Designing a Minibinder Against a GST N-Terminal Domain-Containing Protein

The chemical problem at this site was how to cover a long, mostly helical surface where hydrophobic and aromatic side chains lay interspersed with charged and polar ones. The target was a GST N-terminal domain-containing protein from Pseudomonadota, and the binder was a 92-residue miniprotein that met it with two helices. All structures and binding outcomes here came from prediction, with nothing measured in an assay.

Target sequence: MSAQARIPVYLKRTCPYCLKLRIFLTEAGIADRFDFTVFSEGDDTHKALRARMEQAGQKPSFPAAELEPGRLATGSDDLISHFAREAGVDPSSLPLLNYYIQGVFPRHVEMHQELKKLKGA

Starting binder: HQERLNKLKKAFKEIMKEFLKVILQIAKNHGISPDLVEIIVHNFLAFLEELDHLDDDDDDDDDDDDDDDDGYNLDFLEEFLEELRKDMKEES

In silico complex, binder last:
Amino acid sequence: MSAQARIPVYLKRTCPYCLKLRIFLTEAGIADRFDFTVFSEGDDTHKALRARMEQAGQKPSFPAAELEPGRLATGSDDLISHFAREAGVDPSSLPLLNYYIQGVFPRHVEMHQELKKLKGA
Amino acid sequence: HQERLNKLKKAFKEIMKEFLKVILQIAKNHGISPDLVEIIVHNFLAFLEELDHLDDDDDDDDDDDDDDDDGYNLDFLEEFLEELRKDMKEES
Repeated sequence: MSAQARIPVYLKRTCPYCLKLRIFLTEAGIADRFDFTVFSEGDDTHKALRARMEQAGQKPSFPAAELEPGRLATGSDDLISHFAREAGVDPSSLPLLNYYIQGVFPRHVEMHQELKKLKGA
Repeated sequence: HQERLNKLKKAFKEIMKEFLKVILQIAKNHGISPDLVEIIVHNFLAFLEELDHLDDDDDDDDDDDDDDDDGYNLDFLEEFLEELRKDMKEES
């Protein structure tokens, strides 16, 4: 019964920012410290998380990690920086993460934004 | 709208193929776990699934309830998974 419960992390299935965090945590070798919940746009889990964030006075944003009970930390770069410091891992040393960030992420974000526009008209 | 949806779907599939080829090469060269590659694949497939749900031209792509177009999406998935399995077997 350790207080070392896995840190809850909430990821939107199609979001490039969420994928960026997932790639970092996995390539850095620390994925087993986290309890990943991957949800789809508009499903019951997404709705519950949005309500939870709004109740806490937060604008819903993903990826999110429960670093403190009852409060979800957000911002993929901030989360990567936070966990990188805790793990003693330099994100710039991770070849797959760096390829994704530099070679794929800008186009992935562009396509994700187009998807959002098609959904929101 | 339909034309933009089709263009996005095609562009995403083409870029995904290029990206996954490089990812597999990086994973092989650096000993990166296949679990990470699989996570990325599932993310890309989910994007394609969301695009399929936005297709509201409502022609019921499976006119005879047989999922006639699942062969297209299945072929893409199977091609990628076979490529992934081949790369991992070559490591032996």

Labels such as Y99 always denote target residues, while binder residues are given by position. The first binder helix ran along the target from L118 to P95, and the second returned past I23 and R13 toward K119. Each step was made on the baseline, the best design up to that point.

1. The substitutions were F to A at position 19, I to E at 26 and L to Y at 54. The phenylalanine had rested against Y99, Y100 and V104, the isoleucine against P95, L96 and Y99, and the leucine against K119. With these applied, predicted binding was reduced. The tyrosine hydrogen-bonded to the L118 backbone, but the alanine and glutamate only grazed the target, so lost hydrophobic coverage probably outweighed that gain.

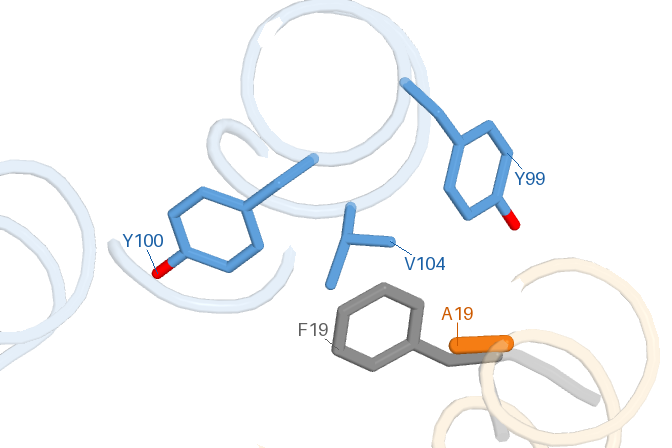
F to A at position 19 near Y99, Y100 and V104, with the old side chain gray, the new one orange and target residues blue. Throughout, dashed lines are the polar contacts of just the one model drawn; only those that persist from model to model count as bonds in the text.

2. This step made L to I at position 5, L to Q at 36 and E to D at 50. The old residues had contacted, respectively, L118; I23, T26, E27 and L96; and L115 and K119, the last through a salt bridge. The variant was predicted to bind far more weakly than the baseline. It could not be placed reliably, leaving the cause open, although a polar amide seemed ill suited to the partly hydrophobic hollow around position 36.

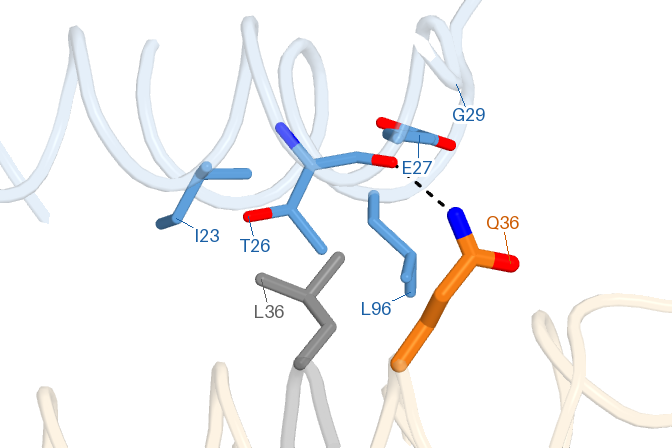
L to Q at position 36 near I23, T26, E27 and L96.

3. Next came I to Y at position 15, which had touched R107 and M111, and L to F at both 36, beside I23, T26, E27 and L96, and 54, beside K119. This sequence bound much more loosely in the model. The tyrosine hydrogen-bonded to H108 and the ring at 54 reached L118, while the ring at 36 lost E27. The contacts did not explain so large a drop.

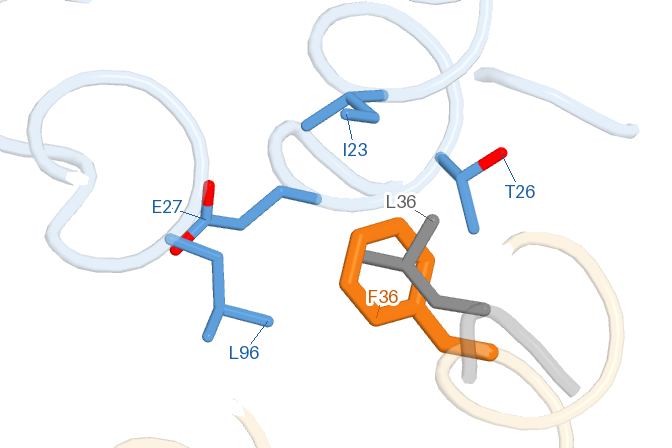
L to F at position 36 beside I23, T26, E27 and L96.

4. The substitutions were H to M at position 30, next to P95, and N to S at 43, where the asparagine had touched L19 and hydrogen-bonded to the R13 backbone. With both applied, expected binding fell. The methionine kept P95 and the serine kept L19, but the hydrogen bond disappeared, presumably because serine was too short to reach the target's loop.

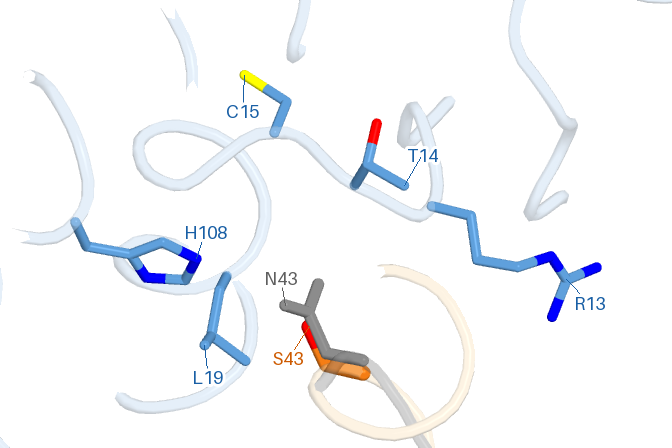
N to S at position 43 near R13, T14, C15 and L19.

5. The second helix received L to V at position 36, F to W at 44 and F to T at 47. The leucine had sat among I23, T26, E27 and L96, position 44 against H108, and position 47 against M111, H112 and L115. Computed binding was weaker than the baseline's. The binder moved, and although the tryptophan kept H108, the valine lost I23 and the threonine merely brushed T14. The smaller side chains probably left hydrophobic surface uncovered.

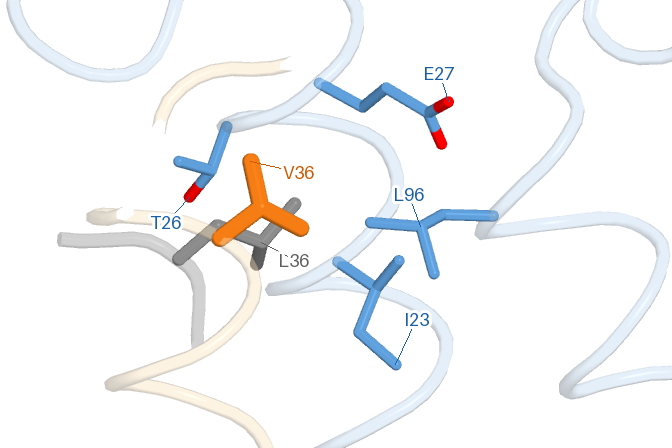
L to V at position 36 beside I23, T26, E27 and L96.

6. This step combined L to I at position 8, I to M at 40 and F to V at 44. The leucine had lain across M111, E114 and L115, the isoleucine on I23, and the phenylalanine on H108. The resulting sequence was predicted to bind far more loosely. No dependable binding mode emerged. Adding β-branched residues to both helices may have hurt, but no single substitution could be blamed.

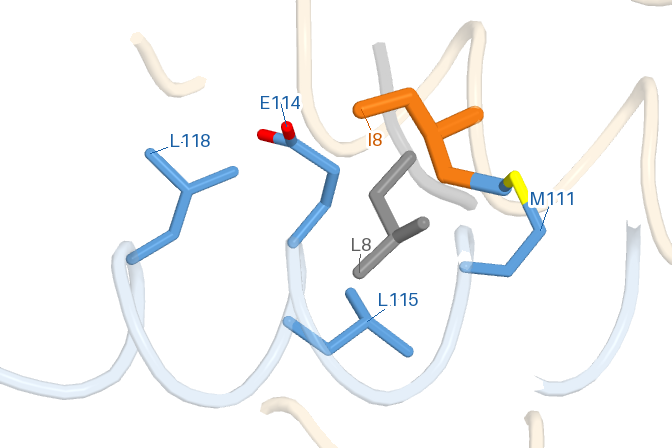
L to I at position 8 near M111, E114, L115 and L118.

7. The substitutions were M to S at position 16, which had no consistent target contact, and F to E at 19, whose ring had met Y99, Y100 and V104. With these applied, predicted binding was enhanced, and both were carried into the new baseline. The glutamate stayed against V104, formed a salt bridge with R107 and hydrogen-bonded to H108, while position 12 gained H108 and position 40 gained L19. A carboxylate plausibly satisfied polar groups that a phenyl ring could not, although the serine, still out of contact, may have helped indirectly.

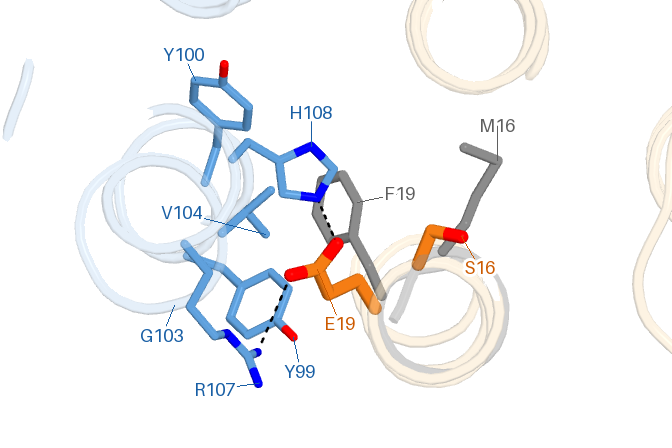
F to E at position 19 and M to S at 16, with Y99, V104, R107 and H108.

8. Next were I to L at position 32, a loop residue against E27 and L96, and I to V at 40, against L19, I23 and L96. The variant was predicted to bind about as strongly as the baseline, which was retained. The leucine made only glancing contact and the valine kept just I23, while position 39 picked up T26. This region apparently tolerated modest aliphatic changes.

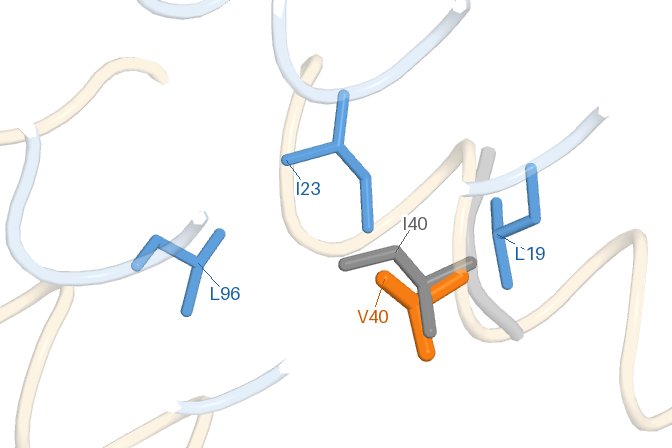
I to V at position 40 near L19, I23 and L96.

9. This step made I to M at position 32, L to M at 36 and E to P at 50. The first two had shared E27 and L96, and the glutamate had touched L115 and paired with K119. The sequence bound far more loosely in the model, with no trustworthy placement. Proline, which removed the charge and tends to break helices, was a reasonable suspect, but the flexible methionines could also have contributed.

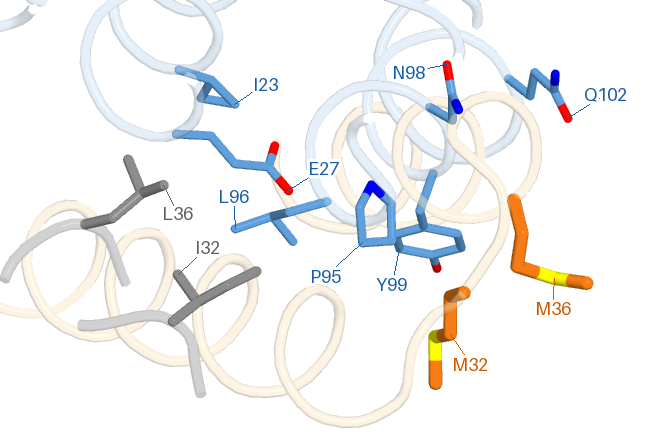
L to M at position 36 and I to M at 32, overlaid on the earlier design's pose near I23, E27 and L96.

10. The substitutions were R to E at position 4, which had touched L118 and formed a salt bridge with E114, and Q to E at 25, which had no regular partner. Predicted binding was roughly maintained, and the baseline stood. Position 4 kept L118 but now put like charges together at E114, and the bridge from position 19 to R107 also lapsed. Neither ion pair seemed decisive by itself.

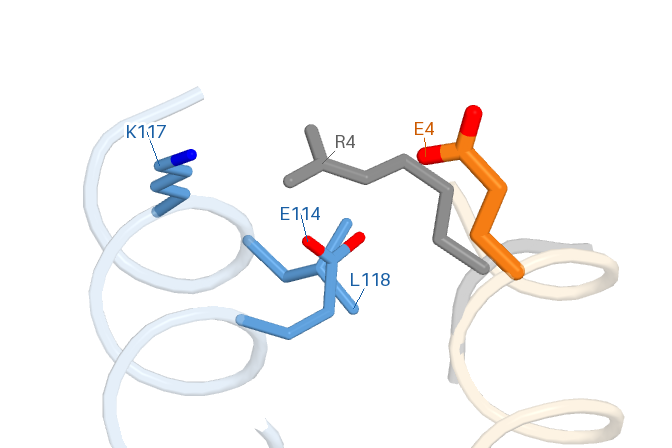
R to E at position 4 near E114, K117 and L118.

11. Here the substitutions were H to S at position 1, A to I at 27 and L to I at 51. The histidine had skimmed L118, the alanine had no lasting contact, and the leucine had only just reached L115. This binder was predicted to bind more strongly and became the baseline, with all three carried forward. The isoleucines settled against L96 and L115 respectively, position 46 gained T14, and the serine remained marginal. Better hydrophobic coverage at both ends of the site was the likely reason, though the contributions were not separated.

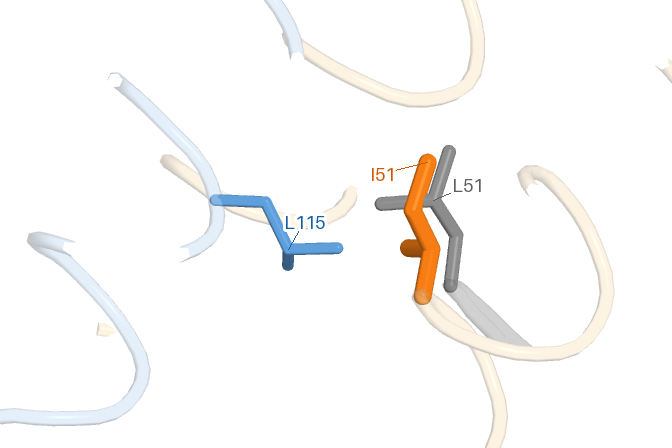
L to I at position 51 beside L115.

12. This step made E to F at position 19, which had engaged V104, R107 and H108, and L to Q at 54, which had lain against L115 and K119. The sequence was expected to bind more loosely. The restored ring met G103 and V104 without the glutamate's polar interactions, and the glutamine made no persistent contact. New hydrogen bonds elsewhere to H108 and K119 apparently failed to compensate.

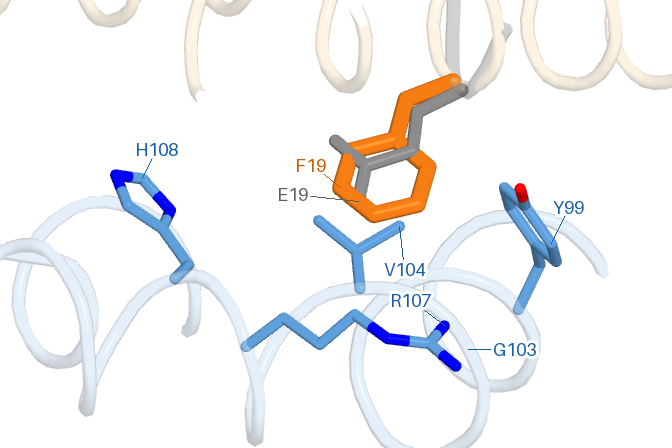
E to F at position 19 near G103, V104, R107 and H108.

13. The substitutions were F to V at position 12, against H108 and M111, and F to Y at 47, against M111, H112 and L115. With these applied, predicted binding dropped sharply. The binder repositioned, the valine retained only M111, and the tyrosine left its predecessor's partners for H108. The two phenylalanines had probably seated the helices together around M111, an arrangement that lost bulk or an added hydroxyl could upset.

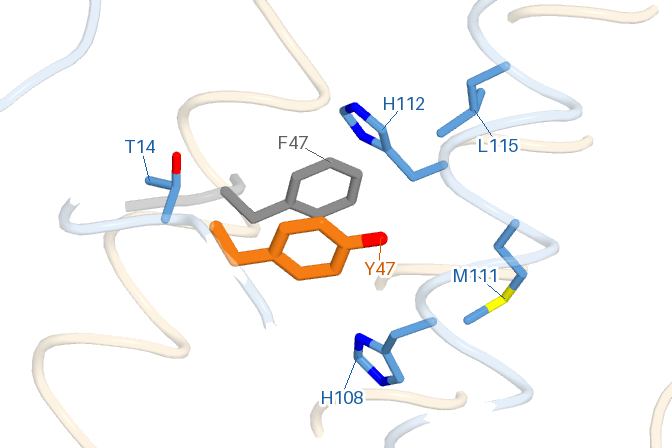
F to Y at position 47 with H108, M111, H112 and L115.

14. Next came L to A at position 8, which had covered M111, E114 and L115, and E to M at 19, the partner of V104, R107 and H108. Modelled binding was weaker than the baseline's. In an altered orientation, the alanine scarcely reached L115 and L118, and the methionine touched V104 and R107 without polar bonds. Either the lost bulk or the lost carboxylate could have been responsible.

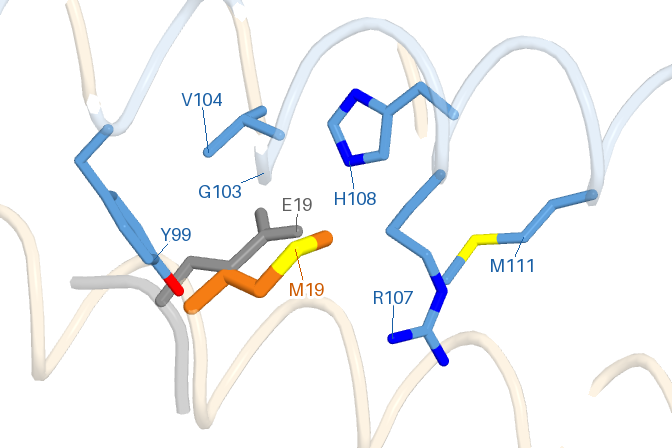
E to M at position 19 near V104, R107 and H108.

15. This step paired L to F at position 5, beside L118, with F to S at 47, beside M111, H112 and L115. The sequence was predicted to bind more loosely. The binder slid, the new ring spread over L115, L118 and K119, and the serine hydrogen-bonded to H112. That bond was probably a poor exchange for the phenylalanine's broad nonpolar contact.

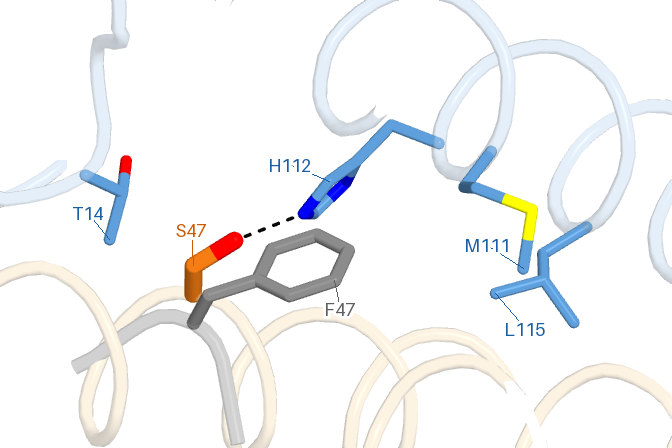
F to S at position 47 near M111, H112 and L115.

16. The substitutions were I to M at position 26, I to W at 27 and F to Q at 47. The first had covered P95, L96 and Y99, the second L96, and the third M111, H112 and L115. With these applied, computed binding was greatly reduced. The model found no convincing arrangement, so crowding by tryptophan and loss of the ring at 47 remained conjectures.

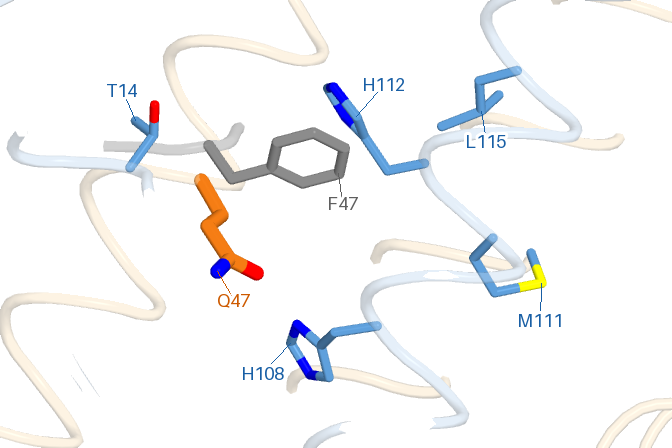
F to Q at position 47 with M111, H112 and L115.

17. This step made E to P at position 19, I to F at 23 and I to L at 51. The old residues had contacted, respectively, V104, R107 and H108; L96 and Y99; and L115. The variant was predicted to bind far more weakly. The phenylalanine reached additional residues, including Y100 and V104, but the proline made only faint contact, the leucine lost L115, and the displaced binder let go of P95. Proline probably distorted the first helix as well as removing its bonds to R107 and H108.

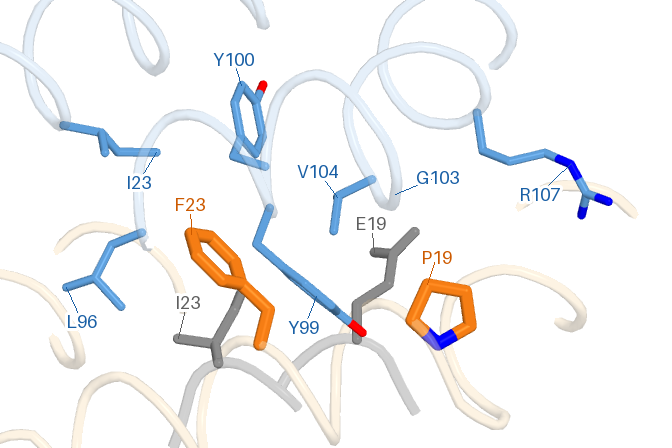
I to F at position 23 and E to P at 19 near L96, Y99, V104 and R107.

18. The substitutions were F to M at position 12, I to L at 26 and F to L at 47. Their predecessors had touched, respectively, H108 and M111; P95, L96 and Y99; and M111, H112 and L115. This sequence bound much more loosely in the prediction. As the binder changed register, position 12 traded H108 for L115, position 26 lost P95, and position 47 touched only H108. All the replacements were hydrophobic, suggesting that shape mattered too.

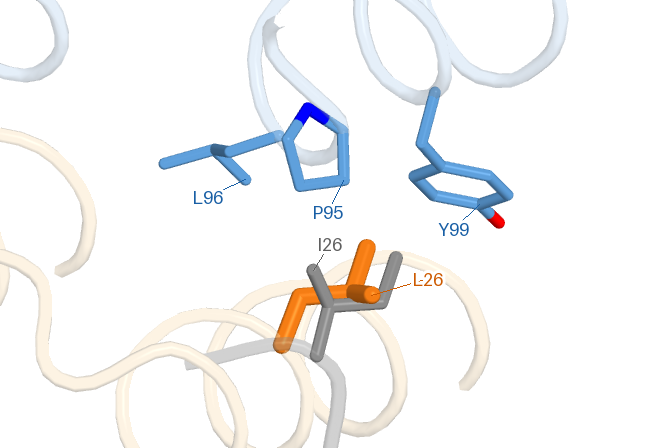
I to L at position 26 beside P95, L96 and Y99.

The best design overall came from step 11. It carried S at positions 1 and 16, E at 19, and I at 27 and 51, and was predicted to bind far better than the starting binder, with a confidently modelled interface.

Final binder: SQERLNKLKKAFKEISKEELKVILQIIKNHGISPDLVEIIVHNFLAFLEEIDHLDDDDDDDDDDDDDDDDGYNLDFLEEFLEELRKDMKEES

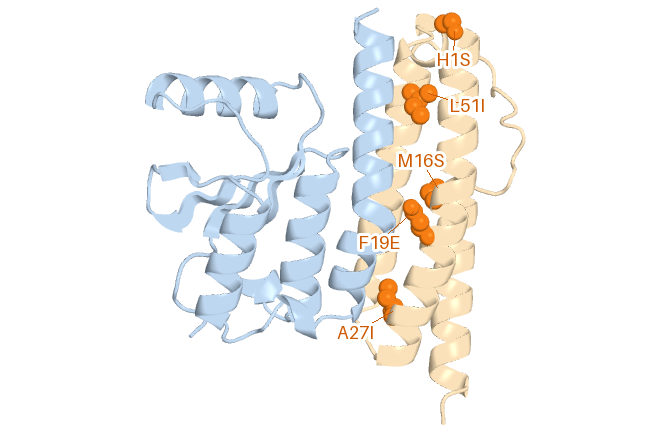
The final complex, with the target pale blue, the binder pale orange and side chains differing from the start as orange spheres.

Because substitutions always came in groups, preferences at individual positions remained inferences. The predictions favored two hydrophobic clusters with polar contacts between them. Around M111 and L115, they favored leucine at position 8, phenylalanine at 12 and 47, and isoleucine at 51. Around L96, they favored aliphatic side chains, with isoleucine at 23, 26 and 27 and leucine at 36. In between, they favored glutamate at 19, facing R107 and H108, and asparagine at 43, reaching the backbone of R13 and C15.

Charge at positions 4 and 25 and small aliphatic changes at 32 and 40 appeared negotiable. The predictions argued against helical prolines, against removing the carboxylate at 19, and against replacing the residues at 8, 12, 26, 36 or 47, even with close chemical relatives. Extra contacts from a larger aromatic ring were no assurance of better predicted binding.